A phenylalanine on a helix, flanked by a tyrosine, a proline and a leucine, gives this binding site a distinctly hydrophobic patch, with histidines and lysines nearby. The target is an RNA polymerase sigma-70 region 2 domain-containing protein from an unclassified Pedobacter, and the binder is a nanobody.

Target sequence: MENQSSFVLMYRTYAAPLYGVILKWVTKEDEAKQILEETFVQAWNSRDSLPIHQLKQFSQLHLIAKRLSKRYLVN

Starting nanobody: QVQLQESGGGLVQPGGSLRLSCAASGTDVEDDSLGWYRQAPGKERELVASIYVIGFKLYAESVEGRFTISRDNVKNTLYLQMNSLKPEDTAMYYCRDLDDDSWGQGTQVTVSS

Modelled complex:
Amino acid sequence: MENQSSFVLMYRTYAAPLYGVILKWVTKEDEAKQILEETFVQAWNSRDSLPIHQLKQFSQLHLIAKRLSKRYLVN
Amino acid sequence: QVQLQESGGGLVQPGGSLRLSCAASGTDVEDDSLGWYRQAPGKERELVASIYVIGFKLYAESVEGRFTISRDNVKNTLYLQMNSLKPEDTAMYYCRDLDDDSWGQGTQVTVSS
């Protein structure tokens, strides 16, 4: 119950800045949106192992998104 | 390809200030996500501050309000301004390119009376 509320806050806080970072790697907005969505799906699926503090949380989201961006052959 | 060189460390008294620099080559600092890490003796290396390509900045709880990460695109340099230094800030400080996973060699900060 509290984990769902904490996750929603994480999404609301970080989705926009993370999307901005993804757009620097992939220039197509539909691909960037898909990477963003997949990042948060993976974060939800592994939520028990996510860090609590915002610095480490965003670092983990960034790592997931960077890994996913490779599937879109970014250069 | 990305090369990072830290400088600006030293011995300082508690309450003092230092500014660390990380000169970059092989990339433009405004185009990459960058971070400062530190490693105290006997501890694992920990992230203390990050700045992302869009200018979004984050800090570890232990340094929030005391440290400021920034960059100078003309000098192609990342900075860490460290104020109100405490003995527990004593560590080797490293800059890292978070997109390329490159590390600098580190600069020592020692806070001691």
């Amino acid at each position: 119950m509290e984990n769902q509320s904490s996750f929603v806050l994480m999404y609301r806080t970080y989705a926009a800045p993370l999307y901005g970072v993804i757009l620097k790697w992939v220039t197509k907005e539909d691909e960037a949106k898909q990477i963003l969505e997949e990042t948060f799906v993976q974060a939800w699926n592994s939520r028990d192992s996510l860090p609590i503090h915002q610095l480490k949380q965003f670092s983990q989201l960034h790592l997931i998104a960077k890994r996913l961006s490779k599937r879109y052959l970014v250069n | 390809q990305v090369q990072l060189q830290e400088s600006g460390g030293g011995l300082v008294q508690p309450g003092g200030s230092l500014r660390l620099s990380c000169a970059a080559s092989g990339t433009d600092v405004e185009d990459d996500s960058l971070g400062w890490y530190r490693q105290a003796p006997g501890k694992e290396r920990e992230l203390v501050a990050s700045i992302y390509v869009i200018g979004f900045k984050l800090y570890a709880e232990s340094v929030e309000g005391r440290f400021t990460i920034s960059r100078d695109n003309v000098k192609n340099t990342l900075y860490l301004q460290m104020n109100s230094l405490k003995p527990e800030d004593t560590a080797m400080y490293y800059c890292r390119d978070l997109d390329d996973d490159s590390w600098g060699q580190g600069t020592q900060v020692t806070v001691s009376s």

Every structure and outcome here comes from computation, not from measurement at the bench. Residues are numbered sequentially along each chain, not by an antibody convention.

That phenylalanine is target F58. In the starting design, Y52, F56 and L58 of the binder's CDR2 gather around it, while L98, D99 and D101 of CDR3 make polar contacts in the region of target H62 and K66. Each variant is made from the running best and compared with it.

## Y59→D

Y59→D leaves predicted binding about the same. Binder Y59, at the end of CDR2, only grazes target H53 and L55. The aspartate keeps a marginal contact with L55, and binder E61 gains a hydrogen bond to target H53. The aromatic ring appears dispensable at this peripheral position, and the starting design remains the running best.

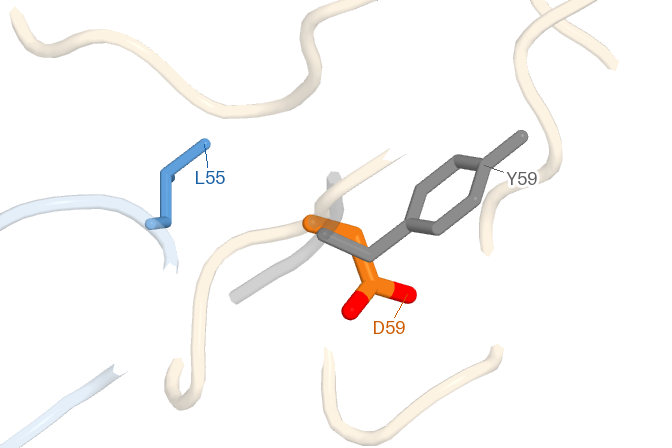
Y59→D beside target L55, with the old side chain in gray, the new one in orange and target residues in blue. Dashes in these pictures mark polar contacts in a single prediction; the text goes by what most predictions agree on, which may be fewer bonds.

## Y59→L

With Y59→L, the nanobody is expected to be a stronger binder. Like the aspartate, the leucine merely brushes target L55 and no longer reaches H53. A nonpolar side chain may be a better neighbor for that target leucine, but so light a contact does not explain the gain. L59 is carried forward in the new running best.

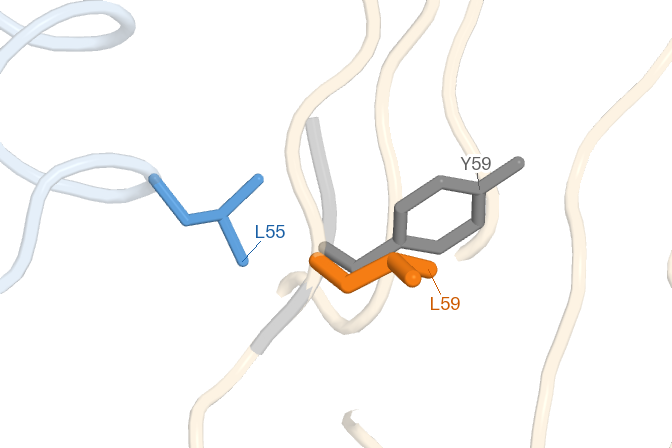
Y59→L with target L55.

## L98→H

L98→H brings a large predicted loss. Binder L98, in CDR3, hydrogen bonds to target K66 through its backbone, and with histidine here the nanobody cannot be placed reliably on the target. Histidine has the same backbone groups, so the effect is probably indirect: its polar ring may alter how the loop sits. Leucine stays.

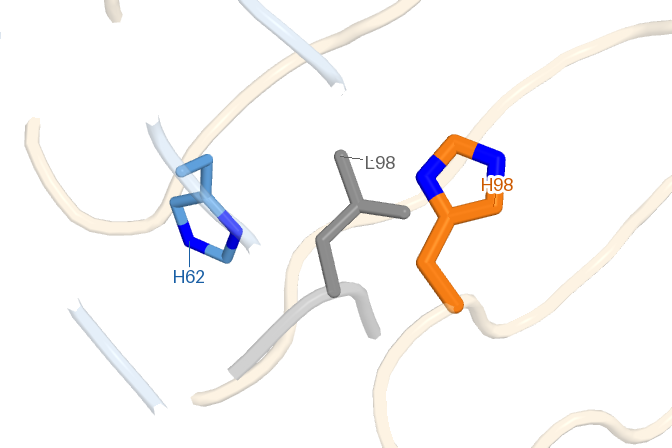
L98→H near target H62.

## F56→R

The F56→R variant underperforms by a wide margin in silico. Binder F56 lies against target Y14, P17 and F58, whereas the arginine variant has no dependable binding geometry. These target rings offer a largely nonpolar surface with no negative charge, so burying arginine among them is likely to be costly. The substitution is dropped.

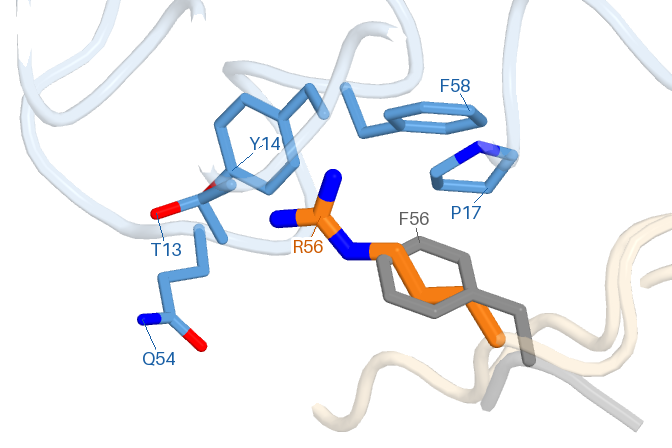
F56→R, laid onto the earlier design's pose, among target T13, Y14, P17, Q54 and F58.

## F56→Y + D99→L

Predicted binding is sharply reduced by F56→Y + D99→L. In the running best, binder F56 meets target Y14, P17 and F58, while binder D99 rests on target W25 and hydrogen bonds to H62. The variant's placement is too uncertain to assign contacts. Tyrosine adds a hydroxyl at the hydrophobic patch, and leucine removes a hydrogen-bonding carboxylate, but the pair does not reveal which matters. The running best is unchanged.

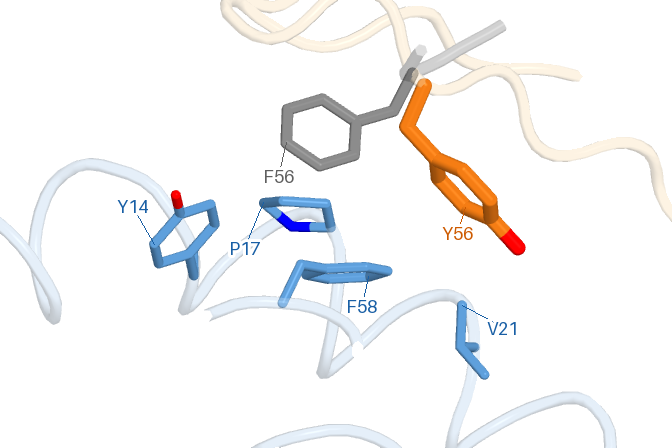
The F56→Y substitution of this pair, with target Y14, P17, V21 and F58.

## S50→V

S50→V is expected to give a much weaker binder. Binder S50, at the start of CDR2, has only a glancing contact with target L55, yet with valine no convincing complex emerges. The branched side chain may crowd its neighbors, or the serine hydroxyl may support the local structure. The contacts cannot settle this, and serine is retained.

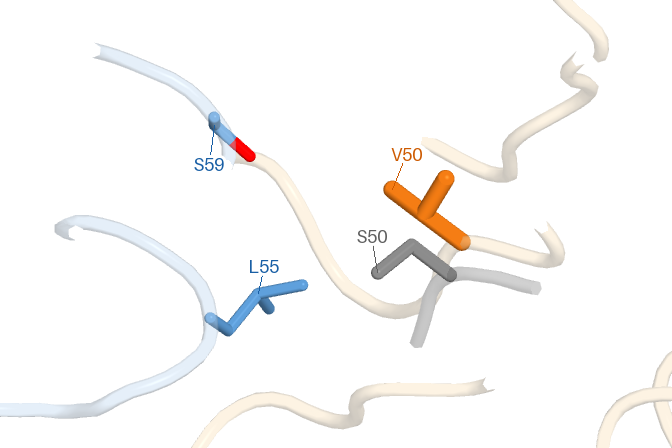
S50→V near target L55 and S59.

## S33→A

S33→A produces a predicted loss. This CDR1 position lies against target H62 as either serine or alanine, and the differences appear elsewhere. Binder D31 loses its salt bridge to target K24, binder Y52 parts from target V21, and binder V53 from target G20. Meanwhile, binder I54 settles onto target P17, G20 and V21. Removing the hydroxyl seems to shift the loops into an arrangement whose new packing does not repay what is lost, so S33 stays.

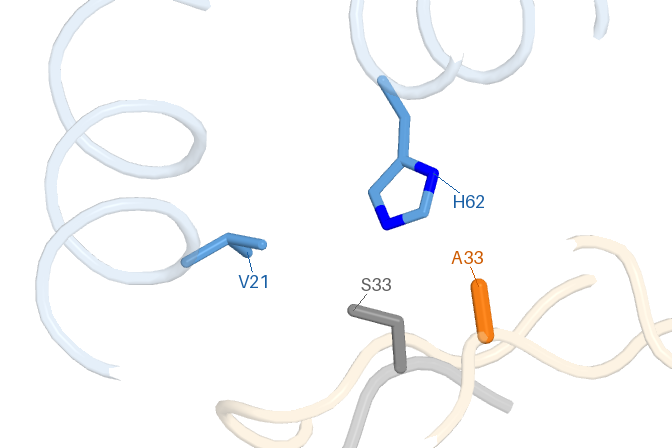
S33→A with target V21 and H62.

## F56→I

F56→I greatly reduces predicted binding. The packing of binder F56 against target Y14, P17 and F58 gives way to a complex with no well-defined arrangement. Isoleucine is strongly hydrophobic, so hydrophobicity alone appears insufficient here. Its branch next to the backbone may strain CDR2 or keep the side chain from fitting the patch. The variant is set aside.

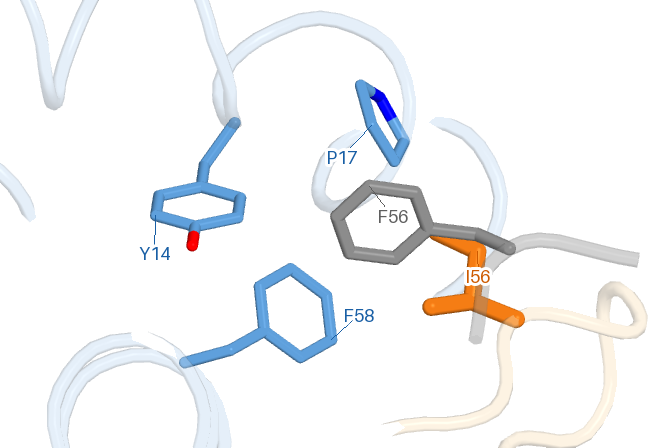
F56→I facing target Y14, P17 and F58.

## F56→L

With F56→L, predicted binding is essentially unchanged. Leucine keeps the contacts with target Y14 and F58 but gives up P17. Binder I54 takes up target P17 and G20, while binder V53 leaves G20. Unlike isoleucine, leucine branches at the same carbon as phenylalanine, which may let it follow the ring's path while a neighbor covers the remaining surface. The running best keeps F56.

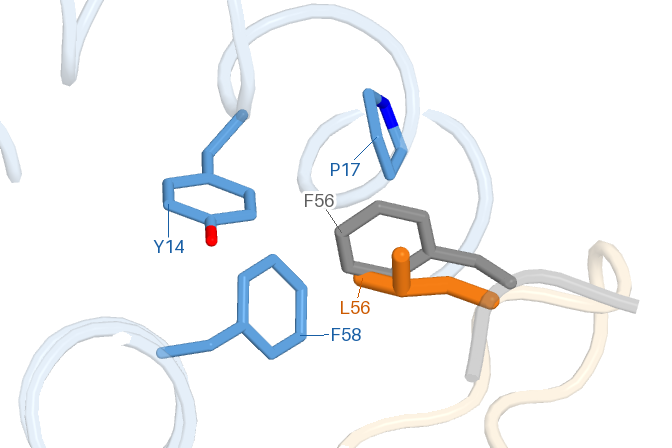
F56→L facing target Y14, P17 and F58.

## L58→W + D99→P

L58→W + D99→P underperforms heavily in silico. Binder L58 ordinarily nestles against target Q54, L55 and F58, and binder D99 engages target W25 and H62. No trustworthy placement is found for the variant. Tryptophan may be too bulky for the leucine's space, while proline both removes the carboxylate and restricts the CDR3 backbone. Either could account for the loss, and neither is kept.

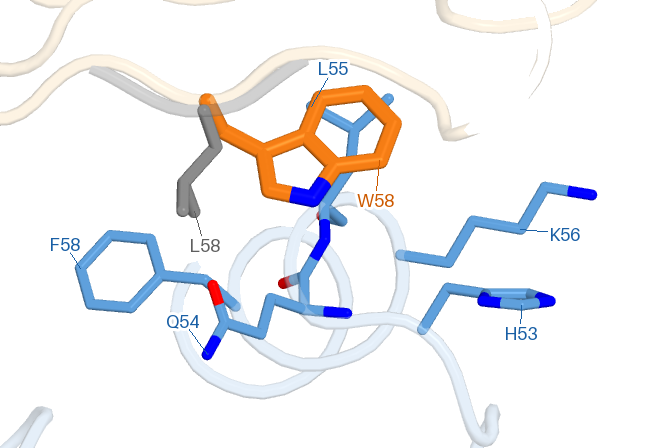
The L58→W substitution, laid onto the earlier design's pose, with target H53, Q54, L55, K56 and F58.

## Y52→F + D99→A

A large predicted loss follows Y52→F + D99→A. Binder Y52 spans target V21, F58 and H62, linking the hydrophobic patch to the histidine that binder D99 hydrogen bonds to. The variant's contacts cannot be read with confidence. Both substitutions strip a polar group from the vicinity of H62, a plausible cause, although their effects cannot be separated. Y52 and D99 remain.

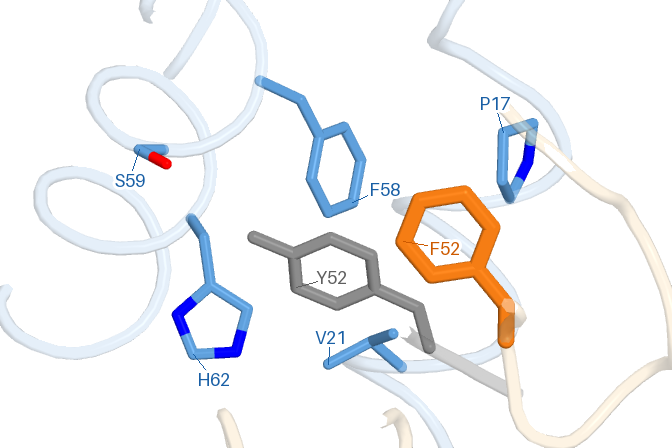
The Y52→F substitution among target P17, V21, F58, S59 and H62.

## G55→D

G55→D outperforms the running best in silico. Neither glycine nor aspartate at this CDR2 position makes a persistent contact with the target, so direct contacts do not explain the result. Aspartate might limit the loop's flexibility, or its negative charge might suit a site bearing lysines. D55 joins L59 in the new running best.

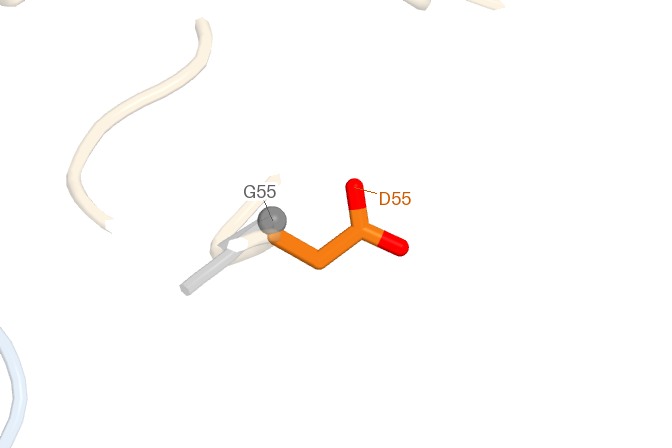
G55→D, with no target residue close enough to be drawn.

## D31→L

D31→L makes no appreciable difference to predicted binding. The salt bridge from binder D31, in CDR1, to target K24 is replaced by a faint contact from leucine. However, binder D32 and D99 now form salt bridges with that lysine. Nearby carboxylates thus appear able to stand in for one another. The running best retains D31.

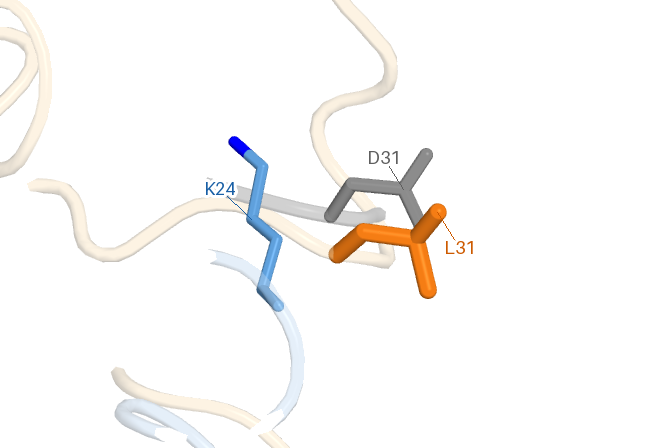
D31→L beside target K24.

## V53→I

The V53→I variant is predicted to bind about as well as the running best. Both side chains at this CDR2 position sit against target G20 and V21. Glycine leaves a shallow space on a helix surface, and either branched residue seems able to cover it. The extra carbon finds no new partner, and valine stays.

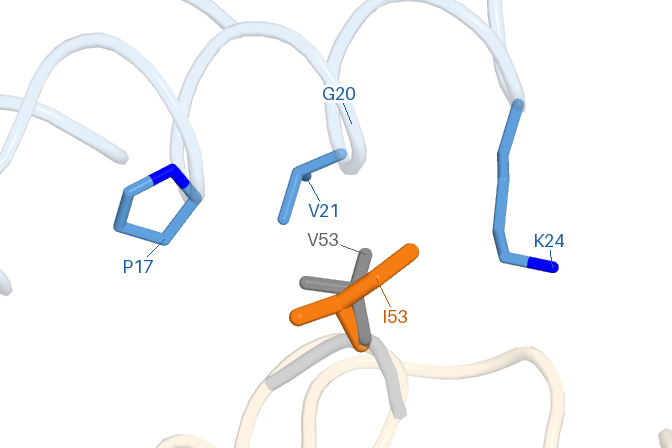
V53→I with target P17, G20, V21 and K24.

## I54→K + F56→Y

Predicted binding is improved by I54→K + F56→Y. Binder I54 has no lasting target contact in the running best, and neither does the lysine that replaces it. Binder Y56 keeps the ring's packing against target P17 and F58 but loses Y14. These contacts offer no clear reason for the gain, and neither substitution can take sole credit. Both are carried forward.

Tyrosine at 56 is evidently acceptable in this setting. That casts suspicion on D99→L in the earlier pair with F56→Y, although binder positions 54 and 55 also differ between those variants.

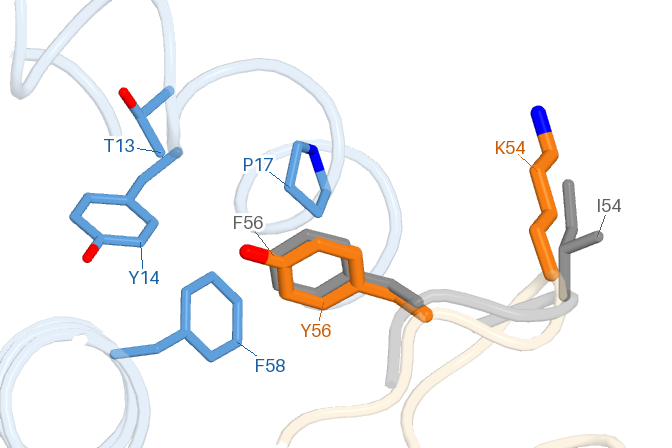
I54→K + F56→Y with target T13, Y14, P17 and F58.

## L58→I + D99→N

L58→I + D99→N is expected to yield a far weaker binder. Binder I58 still meets target Q54, L55 and F58. Binder N99, like the aspartate before it, lies against target W25 and hydrogen bonds to W25 and H62. Since the partners are the same, they leave the loss unexplained. Altered branching at 58 or the missing charge at 99 may be responsible, and neither substitution is adopted.

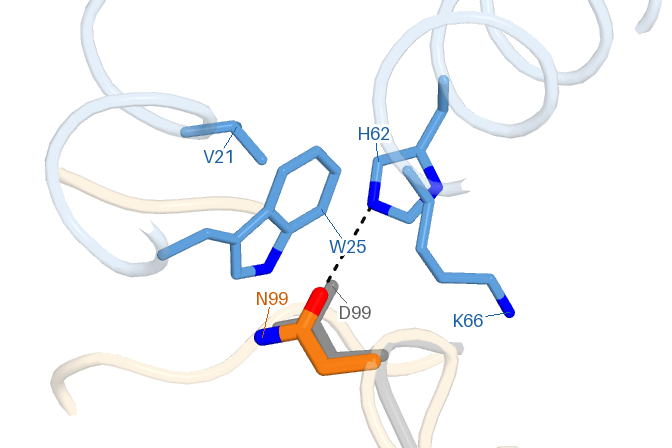
The D99→N substitution with target V21, W25, H62 and K66.

## The resulting design

The overall best design carries I54→K + G55→D + F56→Y + Y59→L. It is expected to be a much stronger binder than the starting nanobody, and its interface is predicted with confidence.

Final sequence: QVQLQESGGGLVQPGGSLRLSCAASGTDVEDDSLGWYRQAPGKERELVASIYVKDYKLLAESVEGRFTISRDNVKNTLYLQMNSLKPEDTAMYYCRDLDDDSWGQGTQVTVSS

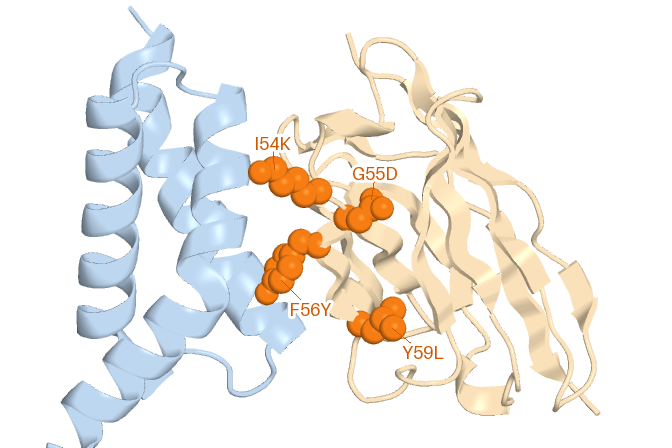
The whole final complex, with the target in pale blue, the binder in pale orange and the side chains that differ from the start as orange spheres.

The predictions favor a binder that surrounds target F58 with Y52, L58 and an aromatic residue at 56, and covers target G20 and V21 with valine or isoleucine at 53. Leucine is tolerated at 56, whereas arginine and isoleucine are strongly disfavored. Around this core they favor binder L59, D55, and K54 together with Y56, even though positions 54, 55 and 59 make little or no target contact.

On the polar side, the favored design offers target K24 a carboxylate, hydrogen bonds to target W25 and H62 through binder D99, and holds target K66 with binder D101 and the backbone of L98. Every variant that replaces D99 shows a large predicted loss, so aspartate is the prudent choice, though it is never changed alone. The same caution applies to binder Y52 and L58. The predictions also argue against histidine at 98, alanine at 33 and valine at 50, favoring the original leucine and the small, polar serines.